Target, a bacterial hypervirulence associated protein with a TUDOR domain: MADKEFTAGEEVSWKSHGNNVKGKVEKKITSDTEAAGRTVRASTDEPQYLVRSDKTGKDAVHKPGALRRRGK

Starting design, an antibody Fv: VH: EVKLVESGGGLVKPGGSLKLSCAASGFTLSKYEMSWIRQTPEKRLEWVATIGSISGDAYYPDSVKGRFTISKDNARNTLYLQMSSLRSGDTALYYCTRNVGVYHAMDVWGQGTTVTVSS VL: DVLMTQTPLSLPVSLGDQASISCRSSQSLDDPEFGTDLEWYLQKPGQSPKLLIYKVSSRASGVPDRFSGSGSGTDFTLKISRVEAEDLGVYYCFQDSKLPYTFGSGTKLEIK

Structure prediction before any mutation:
Amino acid sequence: MADKEFTAGEEVSWKSHGNNVKGKVEKKITSDTEAAGRTVRASTDEPQYLVRSDKTGKDAVHKPGALRRRGK
Amino acid sequence: EVKLVESGGGLVKPGGSLKLSCAASGFTLSKYEMSWIRQTPEKRLEWVATIGSISGDAYYPDSVKGRFTISKDNARNTLYLQMSSLRSGDTALYYCTRNVGVYHAMDVWGQGTTVTVSS
Amino acid sequence: DVLMTQTPLSLPVSLGDQASISCRSSQSLDDPEFGTDLEWYLQKPGQSPKLLIYKVSSRASGVPDRFSGSGSGTDFTLKISRVEAEDLGVYYCFQDSKLPYTFGSGTKLEIK
């Protein structure tokens, strides 16, 4: 479930609109903040992650369960 | 009034260094993505660097990666571009820009500061 | 890298004419997650560039509705329905859909 923990710079992927998006973790979000054009609700117990698409350079925010660690 | 003012340009020899500054007024710099754009003597526009508002992560094209560093000082509301290993191809008018929302459009531009790299 | 090709390089007009400027990219700018980010900027003589259009067709604040943008994929157009003297200058397209972000070479709109 939410056992996944990621660090800044880590290569990840996620699904968006049926597509697999590749990117990197930029920051763990542990409190309510504004990110990726929206209000993000988060806490230390329920963190989210700011990620950046490798192709577009644009930010997204995802819960840990939505991210998959990418191998080499 | 929202305003960006660049400074620090000048004449420098190849291999030299310069640090450009961009003073922001009328808005809080830390809340926006910021970029540097340059305009060559041939009037071509080139993207040089972007720094994220939240992460502070910086992005560069290969032409300047490793030689240029974008940074900001939130207490002084100022954006910087540290340039090193300068080449004649870096000669340009350097603009700082404020990016709007999630789509990175540059809605505020400074007047620019000129960097000339010449032997 | 995405190459942005603008045509024409120079566009002489009479005031009141309709003007049309093309911008073509070497790769599709459409992205299923983030959409299509193609912008138009106008640089008047002696001035900094100013944002006219973002996200292909959205006008920036204060831009008159005689300016319109359209397109998708690799083919984009800026139209000016009735050119006024204040519209003269160099128009640049810019893509921020794919790193590294790139500009077109510019189109000079001038009085014939």

The site spans several target strands and loops. It includes the charged stretch from R52 to D59, a patch around W14, S16, H17 and N19, and a flank bearing E26, K27, A35 to G37 and L50. Binder residues are marked HC (heavy chain) or LC (light chain), and unmarked residues belong to the target. Numbering is sequential along each chain and follows no antibody scheme. All structures and rankings are computed, so every effect on binding is a prediction rather than a measurement.

Variant 1, LC D30->E in CDR-L1, ranks level with the starting design. Neither acid holds a steady contact with the target, so the extra methylene appears to have little to act on. The starting sequence remains the working design.

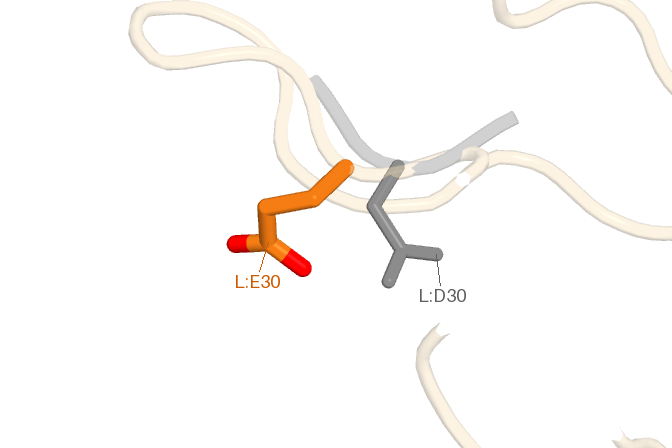
LC D30->E, with no target residue near enough to draw; close-ups show old side chains in gray, new ones in orange and target residues in blue. Only one of the repeated predictions is pictured each time, with dashes for its possible hydrogen bonds; only those that persist from model to model count as bonds in the text.

Variant 2, LC K98->W in CDR-L3, ranks higher and becomes the working design. Both side chains lie against K55, but tryptophan does so without setting one positive charge beside another, which may explain the gain. Nearby, LC D96 picks up a salt bridge with K58.

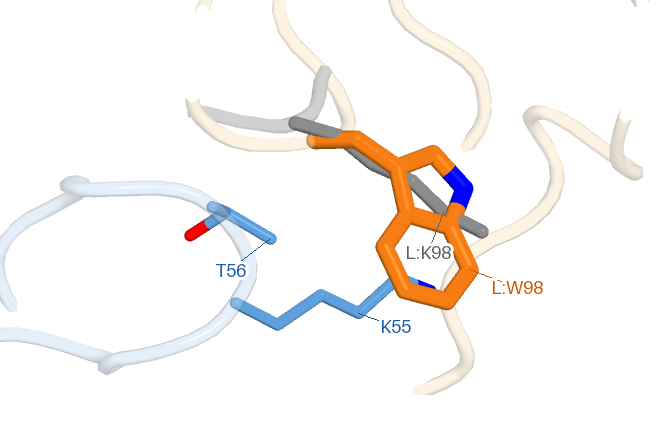
LC K98->W, shown with target K55 and T56.

Variant 3 combines HC D57->Y in CDR-H2 with HC G101->R and HC H104->Y in CDR-H3. It ranks higher, and all three are carried forward. HC D57 sits close to the like-charged E26, whereas the tyrosine rests against it, plausibly trading repulsion for packing. HC R101 only grazes A35 and G37, and HC Y104 keeps the histidine's contact with K58. LC D96 gains packing on K58 while HC I54 leaves A35. The credit cannot be assigned to any one replacement.

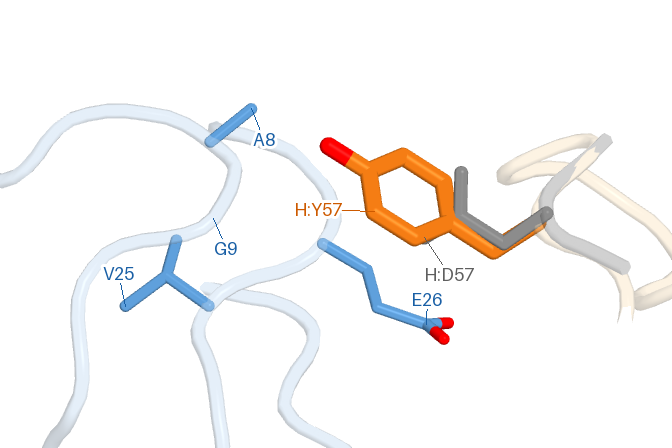
HC D57->Y, shown with target A8, G9, V25 and E26.

With HC Y59->F in CDR-H2, variant 4 ranks higher and takes over as the working design. The ring stays on R52 and now also meets G57. Dropping the hydroxyl may let it settle closer to the glycine, whose lack of a side chain leaves the backbone accessible.

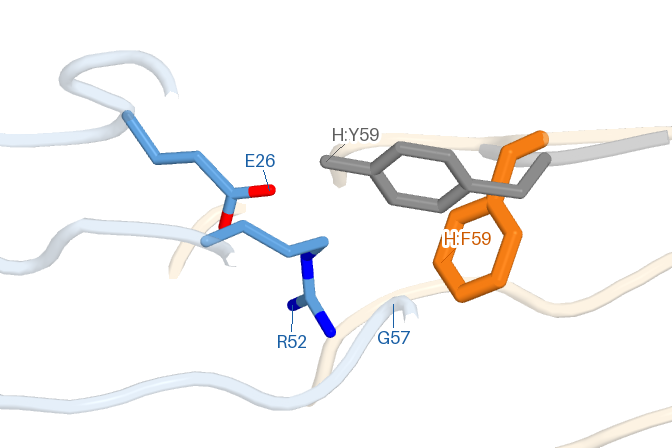
HC Y59->F, shown with target E26, R52 and G57.

Variant 5, LC W98->Q, leaves the rank about where it is. Glutamine lies along K55 as tryptophan does. This suggests that the gain in variant 2 owes more to removing the lysine than to adding an aromatic ring. The working design keeps LC W98.

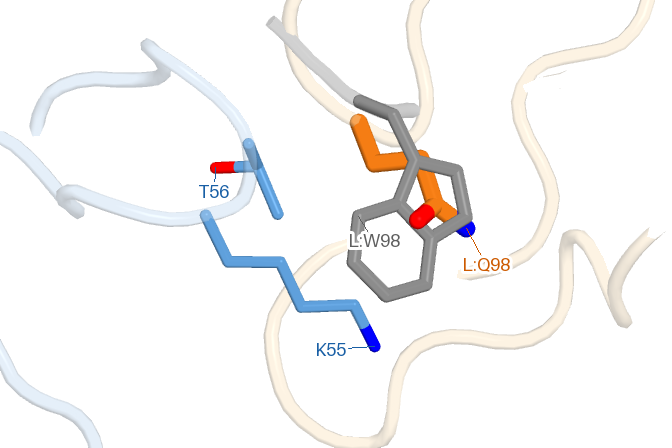
LC W98->Q, shown with target K55 and T56.

Variant 6 carries HC Y104->N, LC D37->S and LC L99->S, and ranks lower. HC N104 still touches K58, but in CDR-L1 the salt bridge from LC D37 to K58 becomes a hydrogen bond from serine. In CDR-L3, LC S99 keeps the backbone-to-backbone hydrogen bond with K55 while giving up leucine's packing on T56 and G57. LC F34 also loses S53. Smaller side chains probably cover this loop less well, though their separate costs are unknown. None is kept.

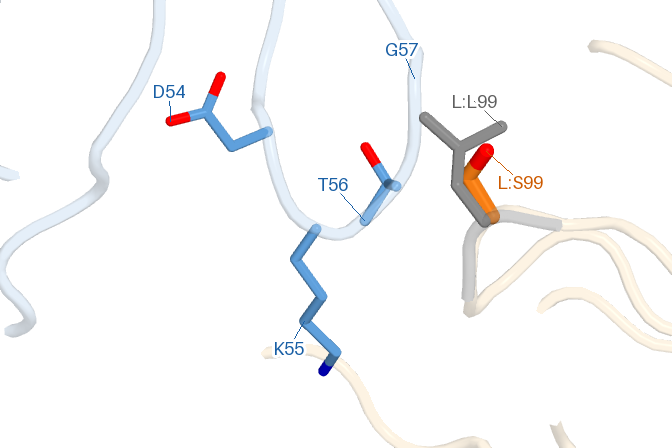
LC L99->S, shown with target D54, K55, T56 and G57.

For variant 7, HC R101->H, the rank is essentially unchanged. Arginine only brushes G37, while histidine packs against A36 and G37 and forms hydrogen bonds with the A36 backbone and with D59. The contacts do not explain why this richer set earns nothing. HC R101 stays.

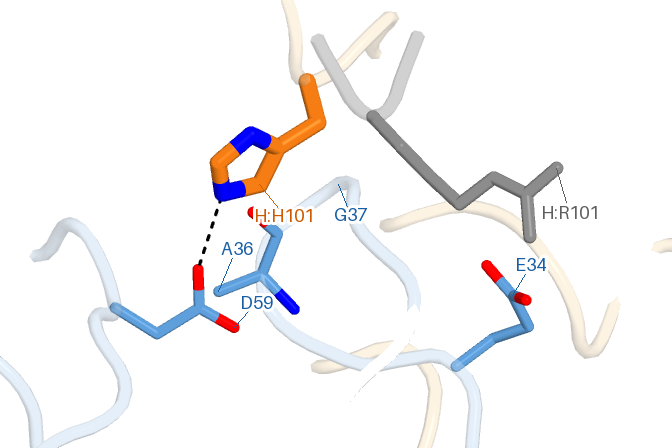
HC R101->H, shown with target E34, A36, G37 and D59.

Variant 8, LC E33->M in CDR-L1, ranks alongside the working design and is not adopted. Glutamate forms a hydrogen bond with W14 and touches S16. Methionine gives up that bond and lies across W14, S16 and V21, while LC F34 loses contact with D59. Nonpolar packing seems able to stand in for the polar interaction on this partly hydrophobic patch.

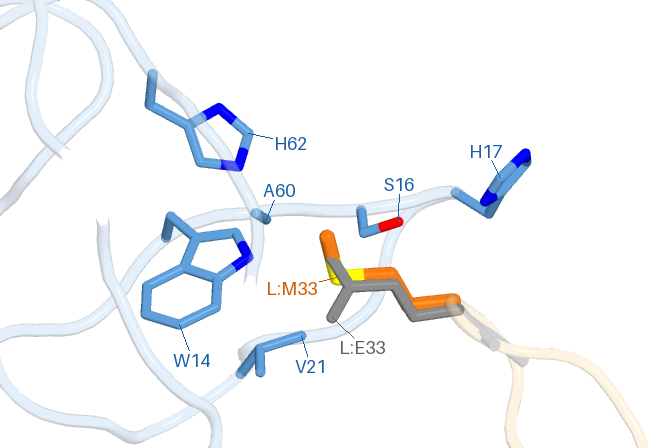
LC E33->M, shown with target W14, S16, H17, V21, A60 and H62.

Variant 9, HC E33->F in CDR-H1, makes no clear difference to the rank. This glutamate forms a salt bridge with R52 but also sits near the acidic D59. Phenylalanine removes both the attraction and the repulsion and rests on D59, so the effects may cancel. New hydrogen bonds from LC P32 to S16 and from LC E33 to H62 bring no net benefit either. HC E33 is retained.

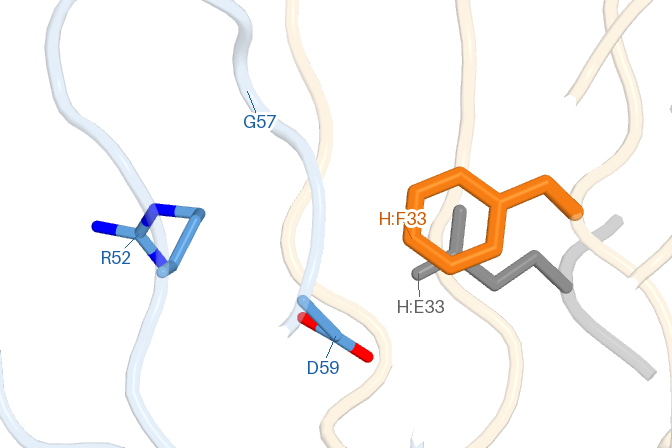
HC E33->F, shown with target R52, G57 and D59.

Variant 10, LC L99->P, ranks far lower and is dropped. Proline has no amide hydrogen and restricts the backbone, and the main-chain bond with K55 disappears along with the packing on G57. The losses spread through CDR-L3: LC D96 gives up its salt bridge and packing with K58, and LC Y101 no longer packs on T56. A new contact between LC W98 and T56 does not compensate. The backbone pairing likely positions the whole loop.

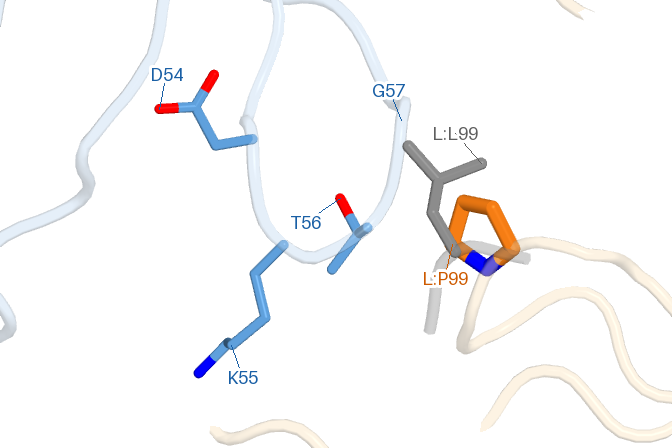
LC L99->P, shown with target D54, K55, T56 and G57.

Variant 11 makes three replacements in CDR-L3, LC D96->E, LC L99->Y and LC Y101->T, and ranks far lower. LC E96 retains a backbone hydrogen bond to K58 but loses the salt bridge and packing. LC Y99 still pairs with K55 and touches G57, yet leaves T56. LC T101 makes no steady contact, where tyrosine both packs on T56 and bonds to its backbone. HC F59 also loses G57. The blame cannot be divided, but backbone pairing alone appears insufficient without well-fitted side chains around it. The working design stands.

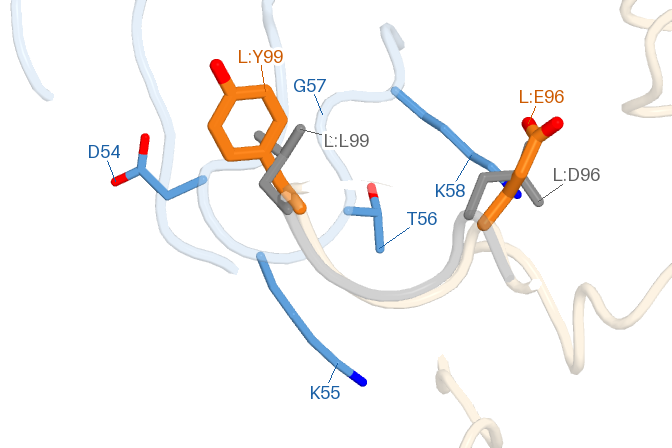
LC L99->Y and LC D96->E, shown with target D54, K55, T56, G57 and K58.

HC S55->L in CDR-H2 gives variant 12, which ranks lower and is set aside. Serine sits against E26 and forms a hydrogen bond with it. Leucine has no hydroxyl to offer and contacts K27 instead. A small hydrogen-bond donor seems to suit this carboxylate better than hydrophobic bulk.

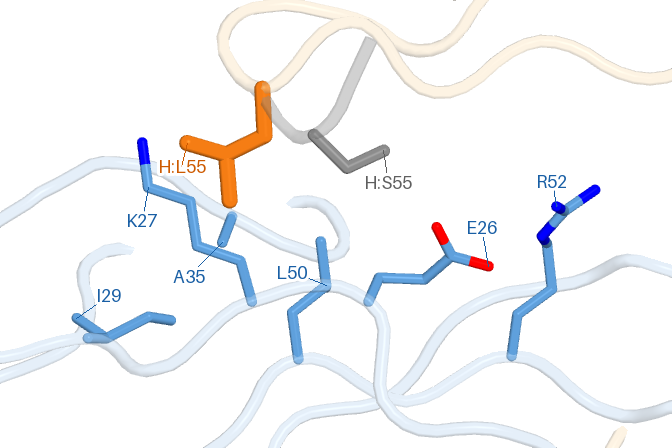
HC S55->L, shown with target E26, K27, I29, A35, L50 and R52.

Variant 13, with HC F59->Y, HC R101->G and LC W98->Q, ranks lower. HC Y59 adds a hydrogen bond to R52 but loses G57, HC G101 has no steady contact, and LC Q98 remains on K55. HC Y57 gains contacts with A8 and G9. Since the glutamine is neutral alone and phenylalanine outranks tyrosine in variant 4, HC position 59 is the likeliest cause, although the loss of HC R101 may contribute. Nothing is carried forward.

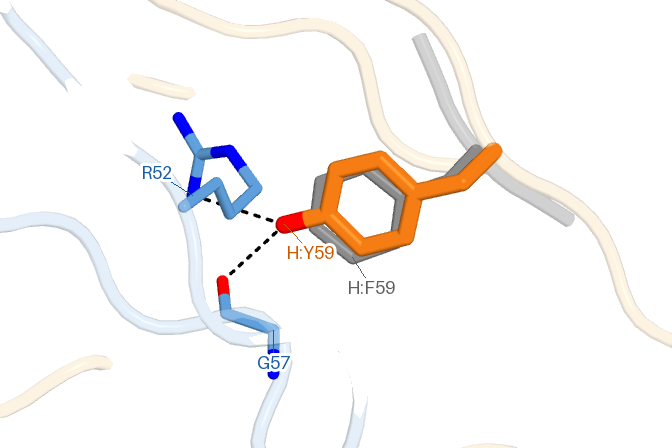
HC F59->Y, shown with target R52 and G57.

Variant 14 pairs HC Y104->W with LC W98->I and ranks about the same. The new side chains keep their predecessors' contacts, on K58 and K55 respectively, while LC P32 loses its backbone hydrogen bond to H17. Both positions appear to accept other uncharged groups that can lie along a lysine's aliphatic stem. The working design is unchanged.

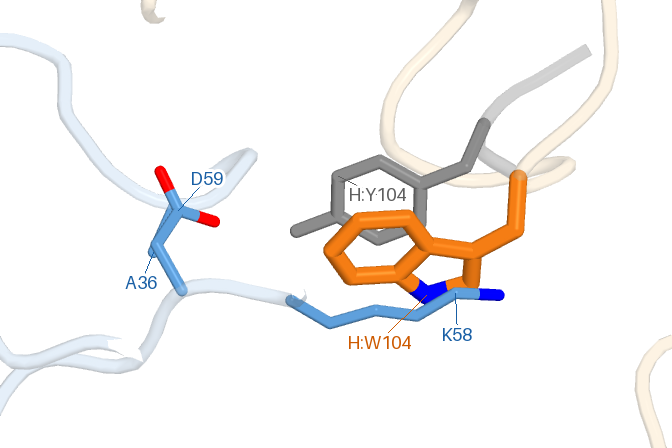
HC Y104->W, shown with target A36, K58 and D59.

Variant 15, LC P32->V with LC F34->R in CDR-L1, ranks higher and becomes the working design. Valine preserves proline's backbone hydrogen bond to H17 and its contact with N19. Arginine stays on T56 and K58 but gives up phenylalanine's contacts with S53 and D59. K58 also loses its salt bridge with LC D37 and its backbone hydrogen bond with LC D96. The contacts do not account for the gain, and neither replacement is tested alone.

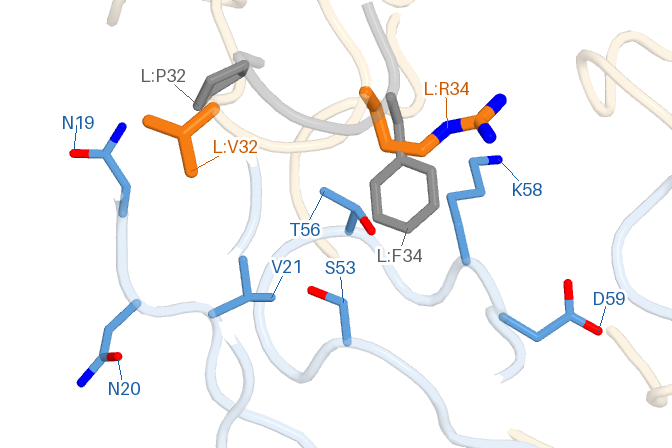
LC F34->R and LC P32->V, shown with target N19, N20, V21, S53, T56, K58 and D59.

Variant 16, LC E33->R with LC S97->T, ranks far lower and is not kept. LC R33 leaves W14 and lies on S16, N19 and V21, with a backbone hydrogen bond to H17. In CDR-L3, threonine only skims K55 and T56, as serine does. Elsewhere, LC D30 loses its backbone hydrogen bond to K55, LC D31 loses its salt bridge with K55 and its packing on T56, and LC R34 comes close to the like-charged K58. Salt bridges gained from HC R101 to E34 and from LC D37 to K58 do not offset this. Because methionine is tolerated at LC position 33, the missing W14 bond is probably not the whole cause. A second adjacent arginine may displace CDR-L1, though the threonine cannot be excluded.

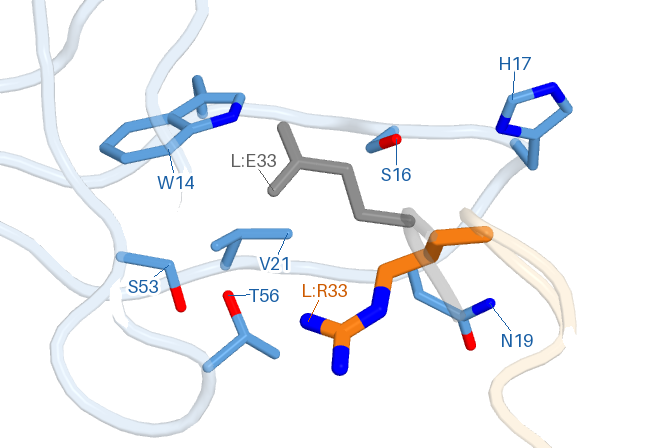
LC E33->R, shown with target W14, S16, H17, N19, V21, S53 and T56.

The best design overall is variant 15, which ranks far higher than the start and has a confidently predicted interface. It carries HC D57->Y, HC Y59->F, HC G101->R, HC H104->Y, LC P32->V, LC F34->R and LC K98->W.

Final design: VH: EVKLVESGGGLVKPGGSLKLSCAASGFTLSKYEMSWIRQTPEKRLEWVATIGSISGYAFYPDSVKGRFTISKDNARNTLYLQMSSLRSGDTALYYCTRNVRVYYAMDVWGQGTTVTVSS VL: DVLMTQTPLSLPVSLGDQASISCRSSQSLDDVERGTDLEWYLQKPGQSPKLLIYKVSSRASGVPDRFSGSGSGTDFTLKISRVEAEDLGVYYCFQDSWLPYTFGSGTKLEIK

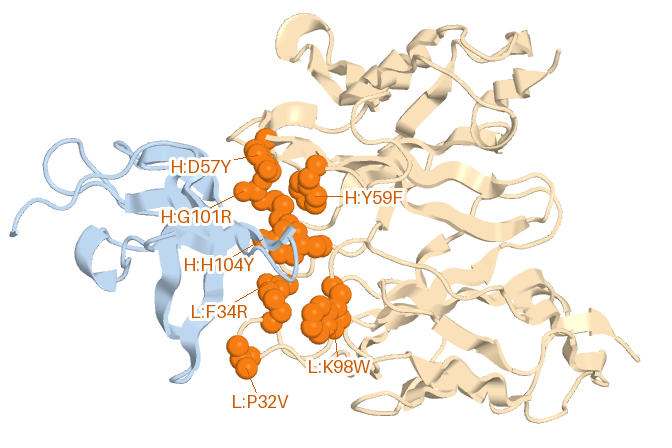
The final complex, with the target in pale blue, the binder in pale orange and the side chains that differ from the start as orange spheres.

For this target, the predictions favor a close hold on the loop from K55 to K58. LC L99 pairs its backbone with K55 and covers T56 and G57, LC Y101 bonds to the T56 backbone, and the acids LC D31 and LC D96 meet K55 and K58. LC position 98 does best uncharged, with no need for a ring. On the heavy chain, the predictions favor a small donor at HC 55 facing E26 and phenylalanine at HC 59 over R52 and G57, with tyrosines at HC 57 and HC 104 supported only as part of a group. The W14 patch accepts glutamate or methionine at LC 33, and extra contacts from HC 101 bring no computed gain.

The clearest things to avoid are proline at LC 99, leucine at HC 55 and lysine at LC 98. Combinations that strip side-chain contacts from T56 and K58, or that include arginine at LC 33 beside LC R34, are also predicted to weaken binding.